Mutating a nanobody against a CRM domain-containing protein

The target was a CRM domain-containing protein: MTSKERAYLKSLASNIEPSFQVGKSSLTPEVTAAIAEAFNTKEIVKIAVLKNCFDDPKEIASMVAERTHSQVVQVIGRKIVLYKENKDKSRKNGSSAAEKQAGK

The starting nanobody, numbered sequentially along its chain, was: QVQLVESGGGMVQPGGSLRLSCAASGFPIYFATMSWVRRAPGKGPEWVSSIRRFSGRTLYADSVKGRFTISRDNAKNTLYLQMNSLKPEDTALYYCAKNSIGDVRRYEDWGQGTQVTVSS

In silico complex, binder last:
Amino acid sequence: MTSKERAYLKSLASNIEPSFQVGKSSLTPEVTAAIAEAFNTKEIVKIAVLKNCFDDPKEIASMVAERTHSQVVQVIGRKIVLYKENKDKSRKNGSSAAEKQAGK
Amino acid sequence: QVQLVESGGGMVQPGGSLRLSCAASGFPIYFATMSWVRRAPGKGPEWVSSIRRFSGRTLYADSVKGRFTISRDNAKNTLYLQMNSLKPEDTALYYCAKNSIGDVRRYEDWGQGTQVTVSS
């Protein structure tokens, strides 16, 4: 990942709320699997390391990135941002400008 | 402001070729996964092809594999769809779309579309 690509992802991630939390049990296989499944439909995932987690957020970031085959975009305080290119193009339907604007 | 402007549509005989263009502004196309989506008369939207952000990996619907080629020119900030061996069933309004990073199956911005008509 280039410096420009990372900077762009950091800017997008600033508007994303964490969708996963790591608490007193730290990084578990269950949370790791849930993050891996999220990458089936997402390319960026944000994790909050709660105050009751005593492991270092930077170490958690490295471990989860390796296990999910993703990349660490950013670790700021207790927030972790991961990126993974989605290889599966599962489409339930296509969105059209006319149809989505009218129906959504 | 993100804008996507499609062009290059028209009328062509079966077996013919067309090249669609999508001029993007408001964002660098290299940083976005981009798609072509088409809407045939009386039908819902159909995904045609995508090109991934960064890597530029390409994906195609089975109905167009081997006939259509998606590409991008990052310097011109333009997405392309080369359509060869066109068939009457390819007749549709073709849209350029910017995929959402939050959900790769959703589109956050669309163009107005360019009409492709394959007459037999």

All structures and outcomes described here were computed, not measured, and remain unverified predictions.

Trial 1 combined F31V and Y107W. In CDR1, F31 lay against target K4, E5 and Y8, while Y107 in CDR3 had no stable contact. The variant was predicted to bind more weakly than the starting design, which remained the running best. It could not be placed reliably on the target. Valine may have been too short to cover that helix, though the two mutations were not separated.

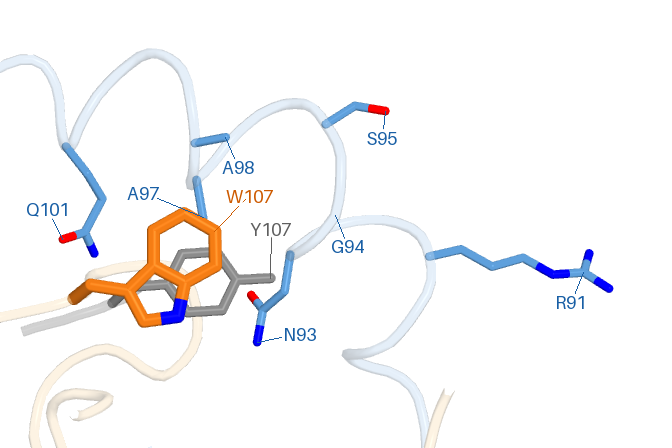
Y107W, with the old side chain gray, the new one orange and target residues, including R91, S95 and Q101, blue. The close-ups each come from a single predicted structure, whose polar contacts are dashed; the text follows the consensus of the predictions, so the two can differ.

Trial 2 made D103N, at a CDR3 residue that only grazed target T41. Under this mutation, predicted affinity held about steady, and it was not kept. Asparagine grazed T41 too, suggesting that the charge mattered little here.

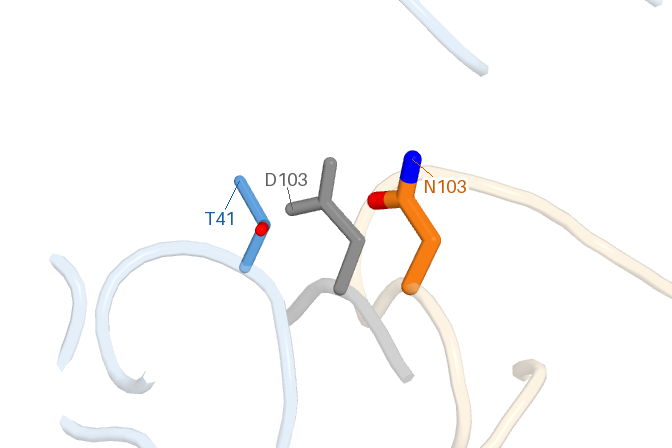
D103N beside target T41.

Trial 3 paired R57D with I101F. R57 in CDR2 formed a salt bridge with target E85, and I101 in CDR3 sat against target L12 and I44, its backbone hydrogen-bonded to that of E43. Relative to the running best, the pair weakened the modelled interaction. Aspartate put a like charge beside E85, a plausible source of repulsion. Phenylalanine additionally reached target L9 but lost the backbone bond, and binder R53 came off target Y83, so either mutation could have contributed.

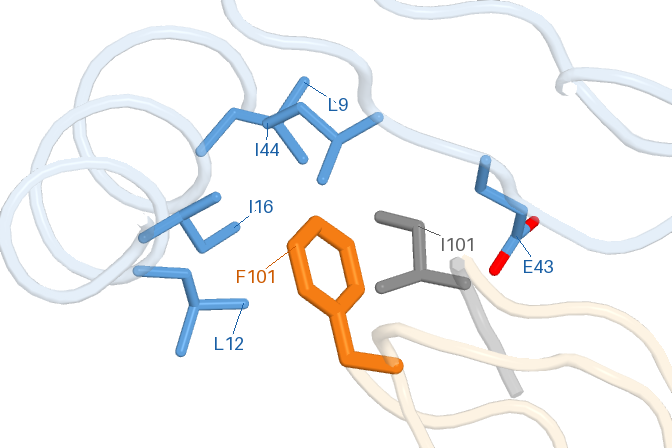
I101F among target L9, L12, E43 and I44.

Trial 4 introduced S35W and R53I. S35 had no lasting contact, whereas R53 paired with target E43 and rested on Y83. These mutations greatly weakened predicted affinity and left no dependable model of the complex. Isoleucine could not have kept the salt bridge, but the bulk of tryptophan may also have hurt.

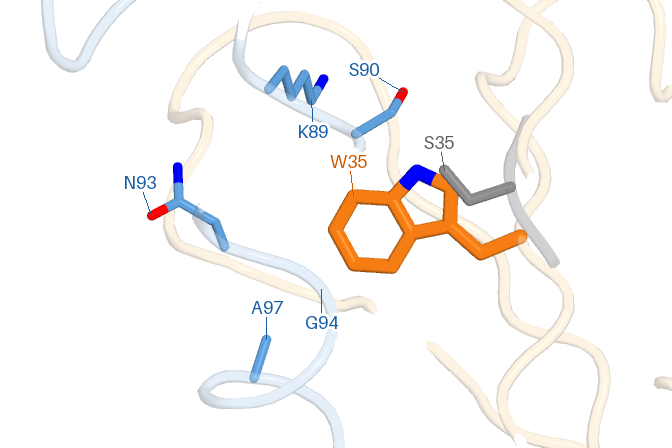
S35W with target K89, S90, N93 and A97.

Trial 5 tested Y107T, replacing the tyrosine that had no steady partner. Binding was expected to be on par with the running best, which stayed unchanged. The nanobody shifted and threonine just brushed target K100, so the ring seemed dispensable in this design.

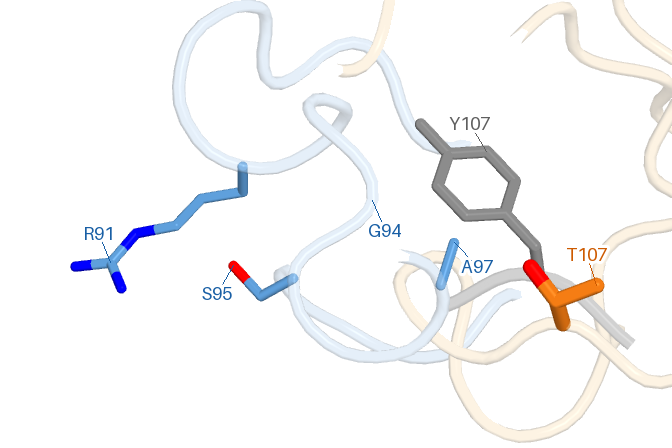
Y107T with target R91, G94, S95 and A97.

Trial 6 brought together Y30N, F54N and S55Y. Y30 leaned on and hydrogen-bonded to target E5, F54 nestled among target E5, L9 and Y83, and S55 hydrogen-bonded to target E85. Under these mutations, computed affinity fell steeply. No trustworthy placement emerged. Trading two aromatic rings for small polar groups probably removed useful packing, although no single mutation could be blamed.

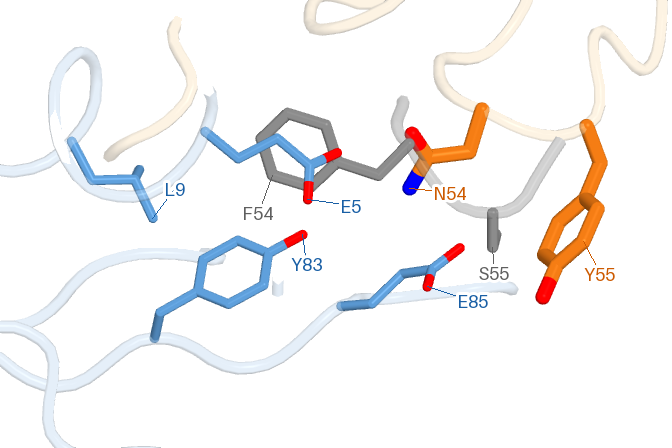
F54N and S55Y with target E5, L9, Y83 and E85.

Trial 7 made Y30P, R52K and N99P. Y30 engaged target E5, R52 lay along target E85 and N86 with hydrogen bonds to the latter, and N99 had no stable contact. Relative to the running best, the set strengthened the predicted interaction, and all three were carried forward. Lysine retained the E85 contact and the bond to the N86 backbone, while neither proline held a contact. The nanobody shifted, bringing its I101 against target E43. The prolines may have stiffened their loops favorably, but the gain could not be assigned.

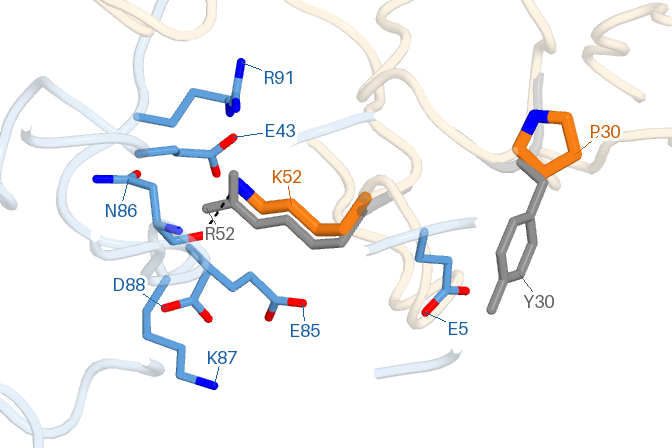
R52K and Y30P with target E5, E43, E85 and N86.

Trial 8 combined F27Y, S35D and L59Y. F27 skimmed target Y8, S35 had no partner, and L59 rested on target D88. The combination left predicted affinity essentially as it was and was not adopted. In a shifted pose, D35 formed a salt bridge with target R91, Y27 held no contact, and Y59 only brushed target E85 and K87. Binder S50, K52 and I101 also gained contacts with target R91, E43 and Y83, respectively. The contacts did not explain why this brought no benefit.

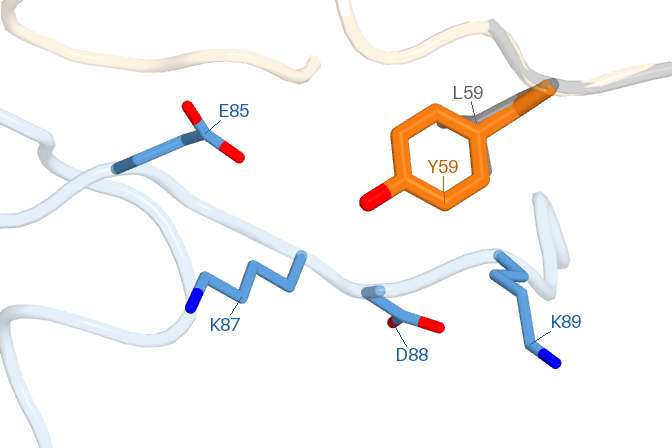
L59Y near target E85, K87, D88 and K89.

Trial 9 tested K52W, replacing the lysine that lay on target E85 and bonded to the N86 backbone. The variant was expected to bind more weakly than the running best. Tryptophan spread over target E85, N86 and K87 without that hydrogen bond, and the nanobody moved, its V104 reaching target K89 and its Y107 the backbone of target S90. The large ring may have forced a less favorable fit on this polar loop.

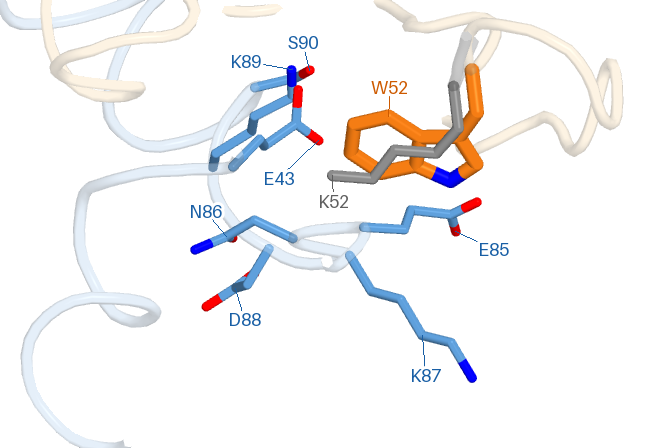
K52W with target E85, N86, K87 and D88.

Trial 10 made F54L, at the ring seated among target E5, L9 and Y83. Under F54L, predicted affinity dropped sharply, and the complex could no longer be modelled with confidence. Since this was the only mutation, hydrophobicity alone was apparently insufficient. A branched leucine probably lacked the reach and shape for the site.

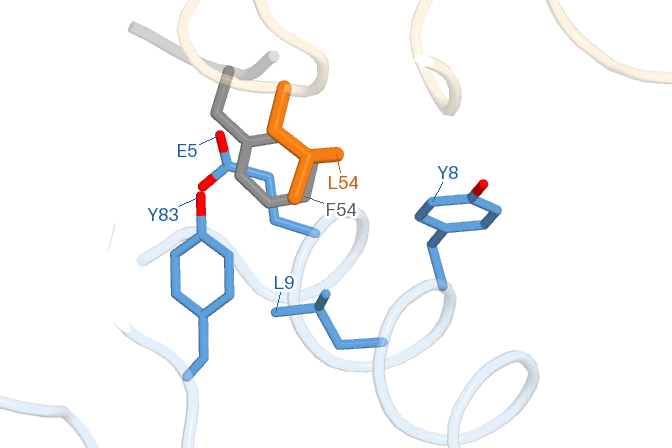
F54L among target E5, Y8, L9 and Y83.

Trial 11 introduced F31L, F54D and I101L. F31 covered target K4, E5 and Y8, F54 met target E5, L9 and Y83, and I101 touched target L12, E43 and I44. Relative to the running best, the modelled interaction became far weaker, with no reliable pose. Placing an aspartate near target E5 and L9 could have been enough, though both leucines may have added to the loss.

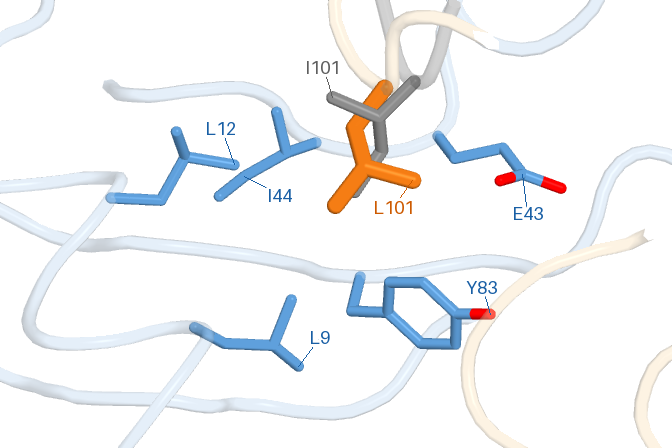
I101L with target L9, L12, E43 and I44.

Trial 12 tested P99E, at a CDR3 proline with no persistent target contact. The mutation improved predicted affinity and entered the running best. Binder E99 formed a salt bridge with target R91. As the pose adjusted, binder S50 hydrogen-bonded to R91 too and K52 paired with target E43 and D88, while binder R105 left target T41. The new charge pairing probably helped, although a bridge to R91 from position 35 had brought no net gain in trial 8.

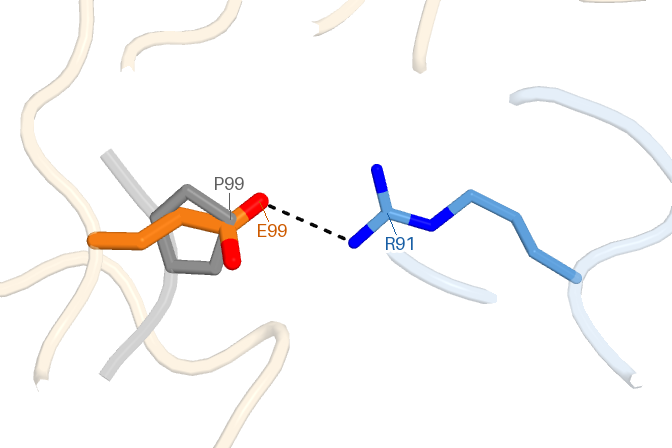
P99E beside target R91.

Trial 13 paired K52L with G102L. K52 now bridged to target E43 and D88 as well as contacting E85 and N86, and the G102 backbone hydrogen-bonded to target K42. The variant was predicted to bind more strongly than the running best and replaced it. L102 kept the backbone bond and reached target I16, while L52 retained only the packing on E85. With another shift, framework P45 and W47 met target E99 and K92. Binder S50 lost its bond to target R91, D103 and V104 left target K42, and the binder's own E99 came close to the like-charged target E43. Added nonpolar packing may have outweighed these costs, but neither leucine was tested alone.

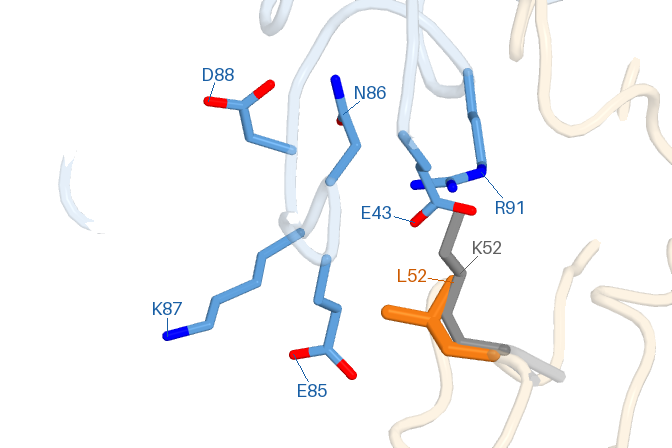
K52L with target E43, E85, N86 and D88.

Trial 14 combined F54H and I101F, altering the ring against target E5, L9 and Y83 and the isoleucine against target L12, E43 and I44. Under this pair, computed affinity went down a long way, and no convincing pose remained. Histidine may have been too polar for its site and phenylalanine too bulky, in keeping with the backbone bond lost in trial 3.

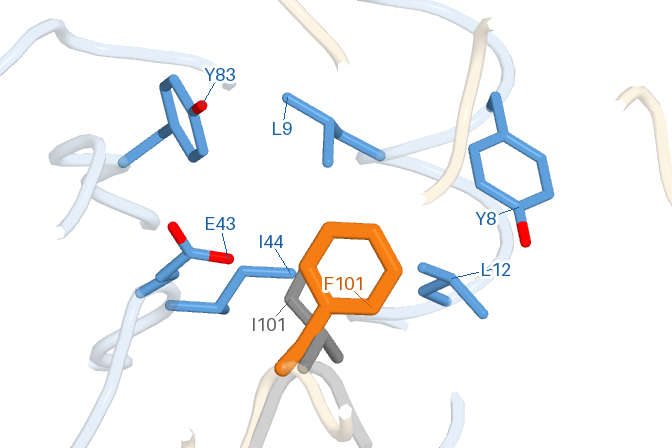
I101F with target Y8, L12, I44 and Y83.

Trial 15 made F54M and L59D. F54 occupied the same site, and L59 now rested on target K87. Relative to the running best, the pair made the predicted interaction weaker. Methionine, long and flexible, preserved the contacts with target E5, L9 and Y83, whereas aspartate merely grazed target K92. Binder R57 lost its salt bridge to target E85, and V104 came off target R91. Those losses, or looser packing without the ring, could have accounted for the decline.

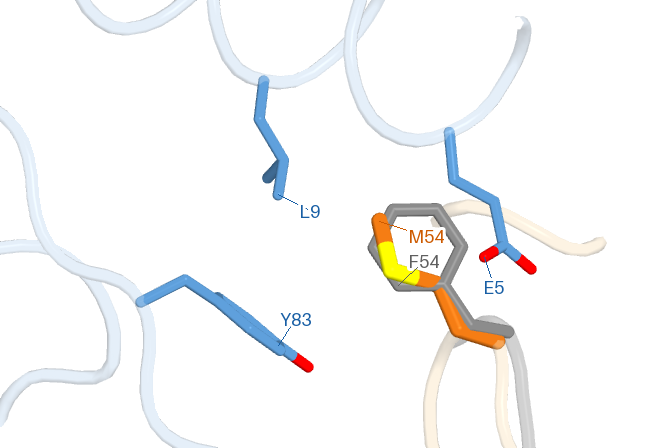
F54M among target E5, L9 and Y83.

Trial 16 introduced R105W and R106H, at CDR3 arginines lying against target T41 and Q101, respectively. The pair left expected affinity about where it was and was not retained. Tryptophan covered target T41, D88 and R91, and histidine hydrogen-bonded to Q101. These positions seemed tolerant, with the broader contact bringing no evident advantage.

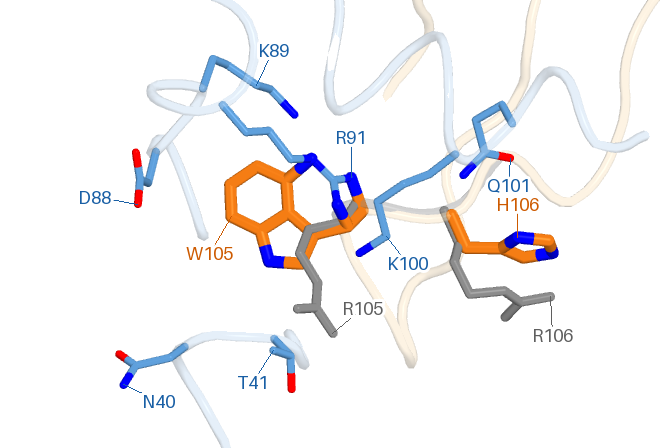
R105W and R106H with target T41, D88, R91 and Q101.

Trial 17 combined L59E, E99P and V104D. L59 touched target K87, binder E99 paired with target R91, and V104 sat among target T41, E43, N86 and R91, bonded backbone to backbone with T41. The variant was predicted to bind far more weakly than the running best. Proline gave up the salt bridge, and E59 approached the like-charged target D88. D104 kept the backbone bond and hydrogen-bonded to target N86 and N93, but lost the valine's packing on E43, N86 and R91. Undoing trial 12 probably contributed, as may the new acids near an already acidic surface.

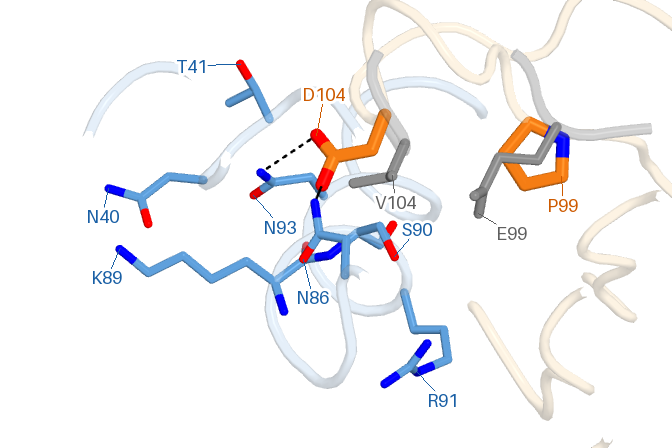
V104D and E99P with target T41, N86, R91 and N93.

The best design overall came from trial 13. It carried Y30P, R52L, N99E and G102L relative to the start and was predicted to bind far better, with a confidently modelled interface.

Its sequence was: QVQLVESGGGMVQPGGSLRLSCAASGFPIPFATMSWVRRAPGKGPEWVSSILRFSGRTLYADSVKGRFTISRDNAKNTLYLQMNSLKPEDTALYYCAKESILDVRRYEDWGQGTQVTVSS

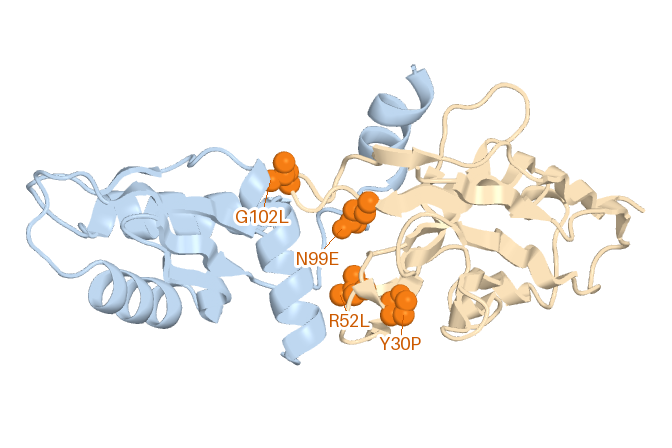
The whole final complex, with the target pale blue, the binder pale orange and side chains that differ from the start as orange spheres.

Against this target, the predictions favored well-fitted hydrophobic side chains along the N-terminal helix and its neighbors: binder F31 on target K4, E5 and Y8, F54 on L9 and Y83, I101 on L12 and I44, and L102 on I16. The case for phenylalanine at 54 was the clearest. Around these, they favored binder R53 and R57 facing target E43 and E85, S55 bonding to E85, and a glutamate at binder 99 facing target R91. CDR3 backbone bonds to target T41, K42 and E43, with a compact valine at 104, completed the interface, while binder positions 103 and 105 to 107 looked more permissive. The predictions argued against replacing F54 or putting tryptophan at 52 and, on the less direct evidence of combined mutations, against shrinking F31, enlarging I101, removing R53 or placing acids at binder 57, 59 or 104.